Changing a nanobody against a Bdellovibrio DUF5666 protein

The target, a DUF5666 domain-containing protein from an unclassified Bdellovibrio: MMLIKTMIPAVLFSLSAFASVQGKVTIKIDSTNAQVTLQGMSVKEGDKVTLIEKTCQGPKVKLCRTDKVGTATVSRVINEKASEITVDGKAPLKEGLLIEKQ

The starting nanobody: QWQLVESGGGLVQAGGSLRLSCTASGFDDDDDIDGWYRQTAGNEREWVAFIFDGGYIYYADSVKGRFTISRDNAKNTVYLQMNSLKPEDTAVYYCAALDEQDFEFSWGQGTPVTVSS

Folding the sequences together gives this model.
């Protein structure tokens, strides 16, 4: 019977902290284009990715937060570890941004 | 506990050439050196040249046509040939390897390059 499936929906919001980051912007080519390094993530041209900024503070206790800062589209696949992306033009592109597949 | 070791920096006149080398020292042969950054005092490191498997190479606009990156996989070494050097190329040059598991760069200690006019 299927009663068990419906009891878990309220827990899903806590998972967003774990599984999503699968890459990093390695090289900012220009204001809208970057080369990215990927791990365990298969992409093709046209795939959407989310750009994430990780900010850490605190000399005694390292406090980190992650913020979604924009999206990008895979513009070229180089190999299984490397691709190029194009941002939507509003996202602040910089090296070190983290990447998750949508 | 492997380390990146840069060499080949020094003082050179404008218009001259230098060849930088980067070797991974240690016992893990699976790590790849990905490229070169440089840093001037008071500024963030900026990328210079990167080389990836399959022969994909990227150069910063400021060095295109003057610098050439190459890799010798048998020696686990990456080279940066720097020609037609300009005073604005003065910086500490670092090689970099990206750890694929945590997406953190490993850096060498840097090799200073000074280009005098």
């Amino acid at each position: 019977m299927m009663l068990i499936k419906t009891m878990i929906p309220a827990v899903l919001f806590s998972l967003s902290a774990f599984a999503s980051v699968q890459g990093k912007v390695t090289i900012k080519i220009d204001s809208t284009n970057a080369q990215v390094t990927l791990q365990g993530m298969s992409v093709k041209e046209g795939d959407k990715v989310t750009l994430i900024e990780k900010t850490c503070q605190g000399p005694k206790v390292k406090l980190c937060r992650t913020d979604k800062v924009g999206t990008a589209t895979v513009s070229r696949v180089i190999n299984e570890k490397a691709s190029e992306i194009t941002v939507d033009g509003k996202a602040p592109l910089k090296e070190g941004l983290l990447i998750e597949k949508q | 506990q492997w380390q990146l070791v840069e060499s080949g920096g020094g003082l050179v006149q404008a218009g001259g050439s230098l060849r930088l080398s980067c070797t991974a020292s240690g016992f893990d042969d699976d790590d790849d050196i990905d490229g070169w950054y440089r840093q001037t005092a008071g500024n963030e490191r900026e990328w210079v040249a990167f080389i990836f498997d399959g022969g994909y190479i990227y150069y910063a606009d400021s060095v295109k046509g003057r610098f050439t990156i190459s890799r010798d996989n048998a020696k686990n070494t990456v080279y940066l040939q720097m020609n037609s050097l300009k005073p604005e190329d003065t910086a500490v040059y670092y090689c970099a390897a990206l750890d694929e598991q945590d997406f953190e760069f490993s850096w060498g200690q840097g090799t200073p390059v000074t280009v005098s006019s």

The site lay mostly on target strands, where hydrophobic I27, I29 and I78 sat among polar T26, Q35, T37, Q39 and N79 and charged K24, R76 and E84. Target K81 and E95 were in loops.

Numbering is sequential along each chain, and residues not marked as the target's are the nanobody's. All structures and binding effects were computed rather than measured, so they may be mistaken. The starting design, the first running best, had no reliable placement on the target.

1. F52→Y and Y58→F in CDR2, with L98→Q in CDR3, left computed binding about level. Adding one ring hydroxyl, removing another and making position 98 polar still gave no defined interface, so the starting design stayed.

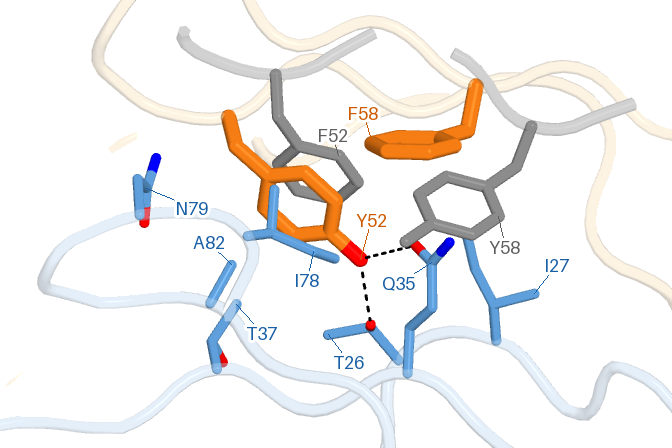
Y58→F and F52→Y near target I27, Q35 and I78, with old side chains gray, new ones orange and target residues blue. Only one of the repeated predictions is pictured each time, with dashes for its possible hydrogen bonds; some don't hold up in repeat predictions, and the text doesn't count them.

2. Y58→D with Q101→S in CDR3 gave a predicted loss and was dropped. A ring became a short acid and an amide a small alcohol, but neither design was placed well enough for contacts to explain the result.

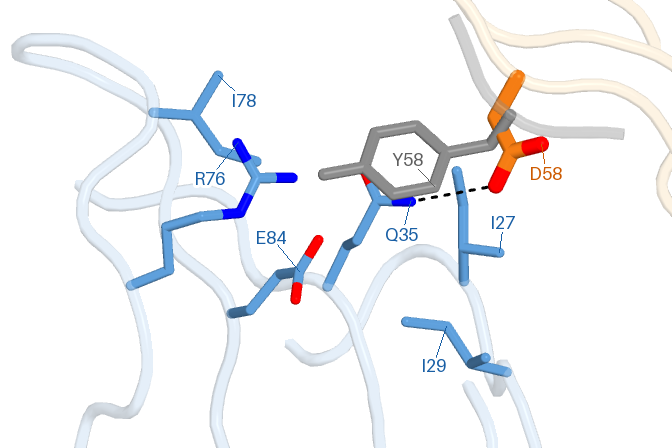
Y58→D beside target I27, I29 and E84.

3. With F52→V and Q101→D, computed binding went up sharply, and this mutant became the running best. A defined interface appeared, with V52 against target Q35 and I78, while D101 only grazed target Q39. Compact valine may have fitted where phenylalanine or tyrosine was too bulky, though neither change was tested alone.

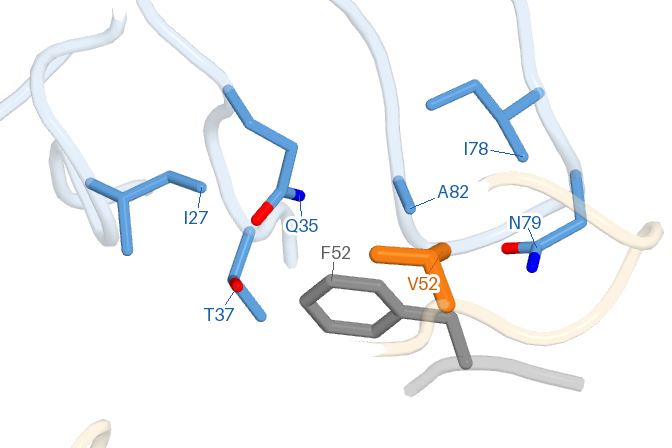
F52→V near target Q35, T37 and I78.

4. E100→D, D102→R and F105→Q, all in CDR3, brought a large predicted loss. E100 had formed a salt bridge with target K81, F105 had rested on target T26, and D102 had no regular partner. The mutant had no dependable placement, perhaps because the shorter acid reached less far and glutamine could not replace the ring.

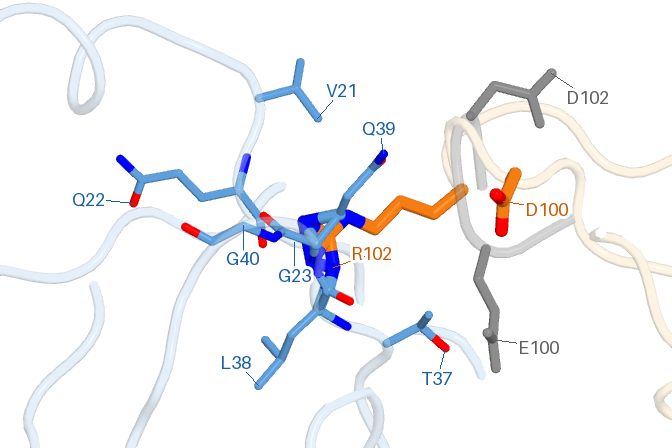
E100→D and D102→R near target Q22, T37 and Q39.

5. Y56→I and Y58→D in CDR2 sent computed binding far down. Y56 had lain against target R76 and I78, hydrogen bonding to the arginine. Y58 had covered target I27, I29, Q35 and E84, hydrogen bonding to the glutamate. The interface became undefined, plausibly from losing both rings and putting one acid near another.

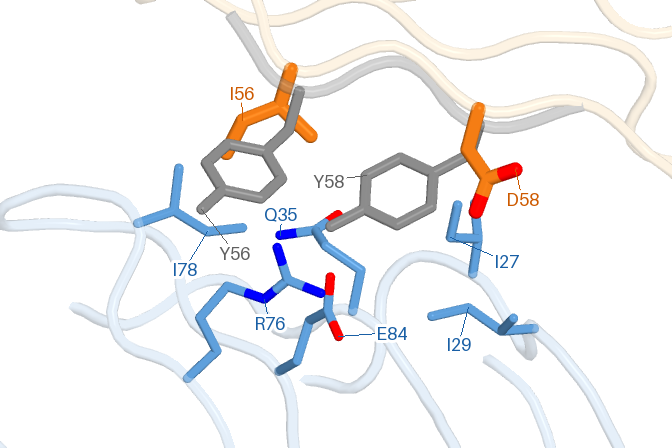
Y58→D and Y56→I, overlaid on the earlier design's pose, near target I27, R76 and E84.

6. V52→T, Y56→F and D101→A produced a steep predicted loss. Threonine put a hydroxyl where valine had met target I78, phenylalanine lacked the hydroxyl for bonding to target R76, and alanine replaced a marginal contact with target Q39. Any of these might have left the placement uncertain.

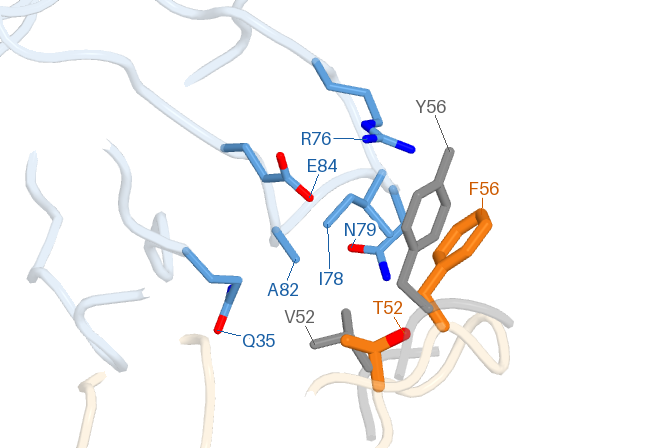
Y56→F and V52→T, superimposed on the earlier design's pose, by target Q35, R76 and I78.

7. After Y58→V and F103→T, computed binding fell a long way. F103 in CDR3 had spread across target Q22, G23, K24, T37, L38 and Q39, while Y58 covered the patch around target I27. Small branched residues probably could not fill both spaces, and no convincing pose remained.

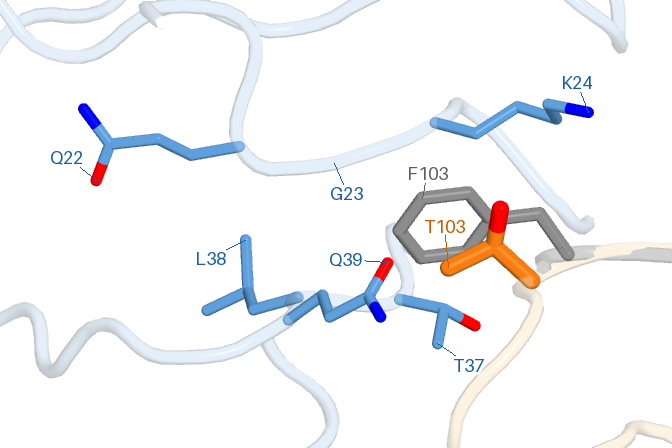
F103→T beside target G23, K24 and Q39.

8. V52→G with Y56→K was a large predicted loss. Both old side chains had touched target I78, and the mutant found no settled position. Glycine offered no side chain to bury, and lysine may have been repelled by target R76.

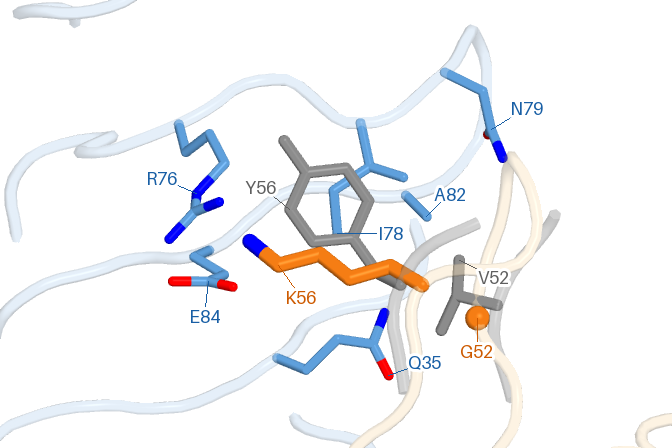
V52→G and Y56→K, laid onto the earlier design's pose, near target Q35, R76 and I78.

9. F103→N and F105→S drove computed binding down heavily. Small polar groups replaced the rings on target K24 and T26, and the placement became unreliable, suggesting that CDR3 needed nonpolar bulk here. Mutant 3 remained the running best.

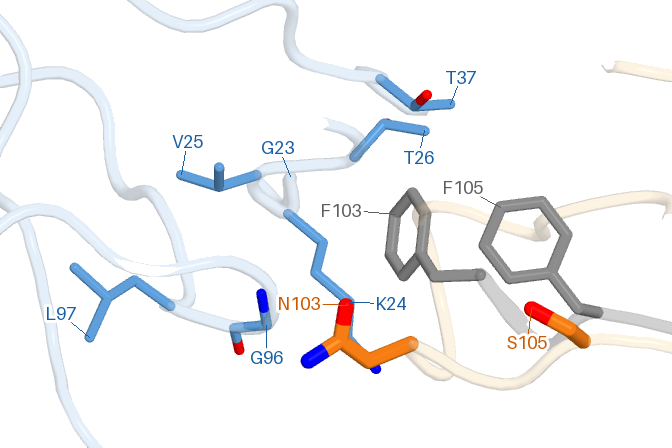
F103→N and F105→S, overlaid on the earlier design's pose, by target K24, T26 and T37.

10. E100→Y and F103→L yielded a predicted gain and were carried forward. Y100 gave up the salt bridge to target K81 but lay against that lysine and target T37. Both Y100 and D101 gained backbone hydrogen bonds with target Q39. L103 covered less than the ring had, touching target G23, K24 and Q39, but added a backbone hydrogen bond with target K24. Together the changes may have seated the loop better against the strands.

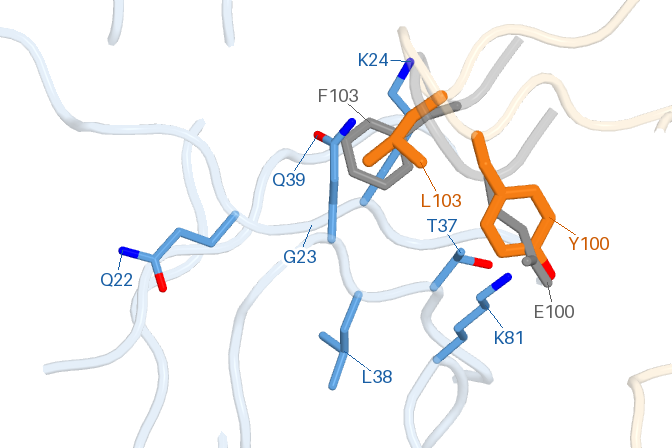
F103→L and E100→Y among target K24, T37, Q39 and K81.

11. D53→H, Y56→L and E104→Q lowered computed binding. In CDR2, H53 kept a backbone hydrogen bond with target N79 and added contact with target K81. However, L56 kept target I78 while losing target R76, and Q104 in CDR3 only brushed target K24, where E104 had made a salt bridge. Those losses probably outweighed the addition.

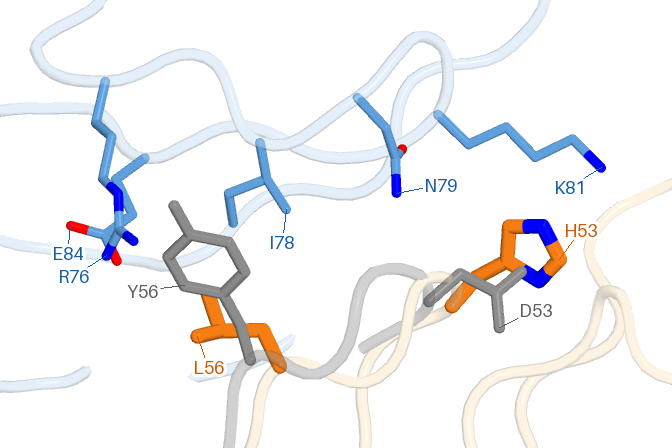
Y56→L and D53→H near target R76, I78, N79 and K81.

12. With D32→K in CDR1, plus D53→S and G54→E in CDR2, computed binding went up, giving a new running best. The contacts did not explain why. Position 32 had no lasting partner before or after, S53 traded the bond with target N79 for faint contact with target I78 and N79, and E54 lost glycine's light touch on target N79.

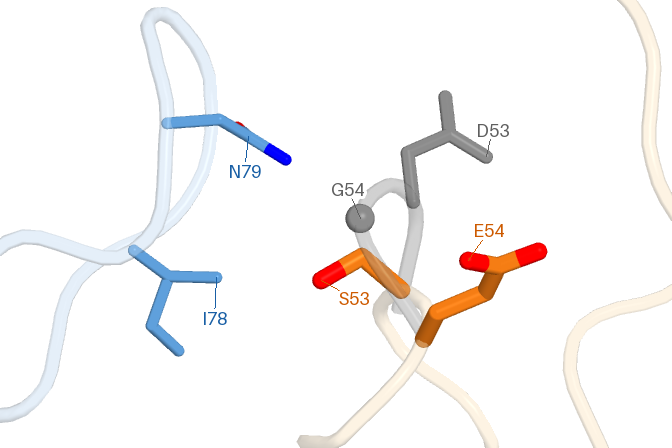
D53→S and G54→E beside target I78 and N79.

13. Y100→F and L103→I led to a large predicted loss. F100 added target A82 but lost the backbone bond with target Q39. I103 kept its bond with target K24 but exchanged target G23 for target T37. Although D101 gained a salt bridge with target K81, the contacts of F50, Y58 and L98 with target T26, I27 and T37, respectively, disappeared. These conservative changes may have shifted the whole binding face.

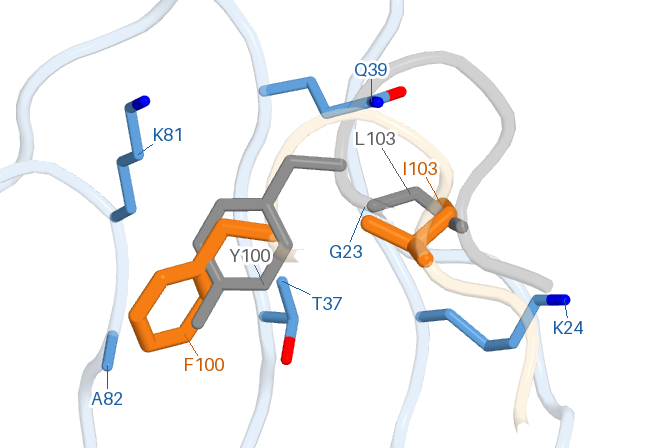
L103→I and Y100→F among target K24, T37, Q39 and K81.

14. S53→W and L103→I took computed binding far down. Serine had scarcely met the target, whereas leucine had sat on target G23, K24 and Q39, and no trustworthy pose survived. Isoleucine's branch near the backbone was now suspect in two mutants, but bulky tryptophan could also have interfered.

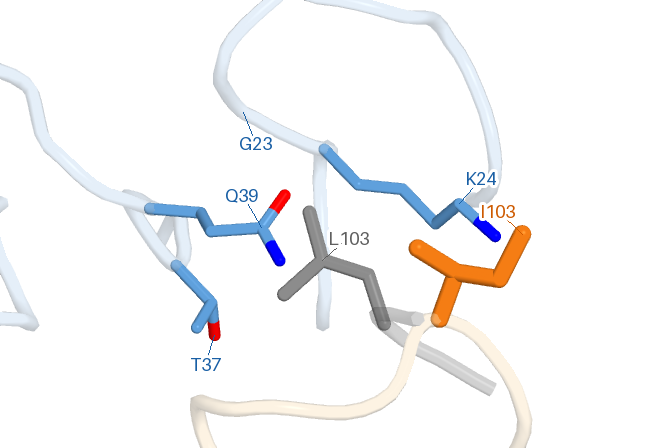
L103→I, superimposed on the earlier design's pose, by target G23, K24 and Q39.

15. For S53→I with Y58→N, the predicted loss was large. Position 53 had little contact to lose, but asparagine was probably too small to span the target's I27, I29, Q35 and E84 as tyrosine had. The mutant could not be placed reliably.

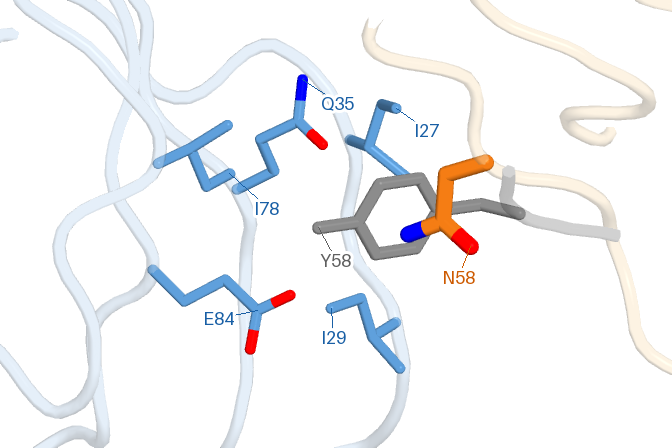
Y58→N near target I27, I29, Q35 and E84.

16. Y58→H, Y100→E and L103→Q cut computed binding severely. The tyrosines on target I27 and T37 and the leucine on target G23 all became more polar residues. The interface was no longer defined, possibly because too little nonpolar surface remained.

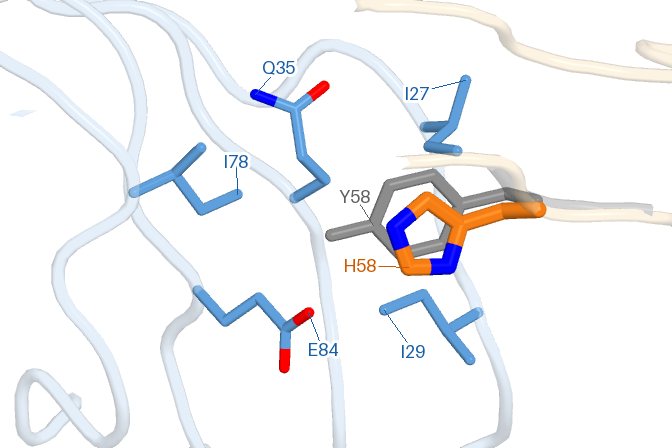
Y58→H, laid onto the earlier design's pose, near target I27, I29 and E84.

Mutant 12 was the best overall, a large predicted gain over the start. It carried D32→K, F52→V, D53→S, G54→E, E100→Y, Q101→D and F103→L.

Its sequence: QWQLVESGGGLVQAGGSLRLSCTASGFDDDDKIDGWYRQTAGNEREWVAFIVSEGYIYYADSVKGRFTISRDNAKNTVYLQMNSLKPEDTAVYYCAALDYDDLEFSWGQGTPVTVSS

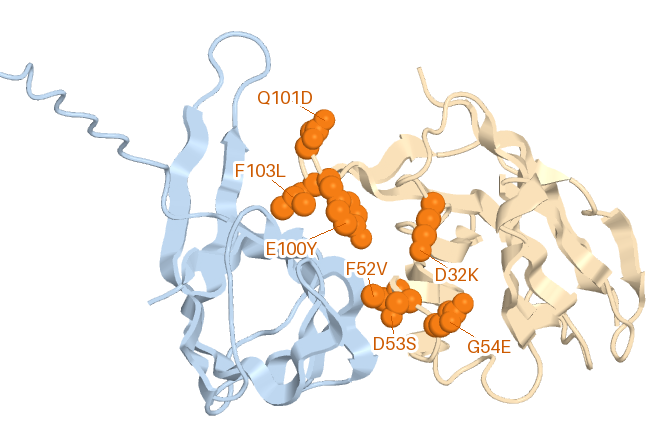
The final complex, with the target pale blue, the nanobody pale orange and side chains that differ from the start as orange spheres.

The predictions favored a CDR2 that covered the target's isoleucines: compact, nonpolar V52 on target I78, aromatic Y56 on target R76 and I78, and Y58 across target I27 and I29 with a hydrogen bond to target E84. F50 on target T26 and I27 extended this patch, as did framework W47, which hydrogen bonded to target E95 and the backbone of target K28. Neither of those two was varied.

In CDR3, they favored tyrosine at 100 paired with leucine at 103, with backbone hydrogen bonds linking positions 100 and 101 to target Q39 and 103 to target K24. Acidic E104 paired with that lysine, while hydrophobic L98 and F105 covered target T37 and T26.

The predictions argued against a ring at 52, replacing the tyrosines at 56 and 58, isoleucine at 103, polar residues at 103 or 105, and removing the charge at 104. Since every mutant combined changes, these preferences remain inferences about individual positions.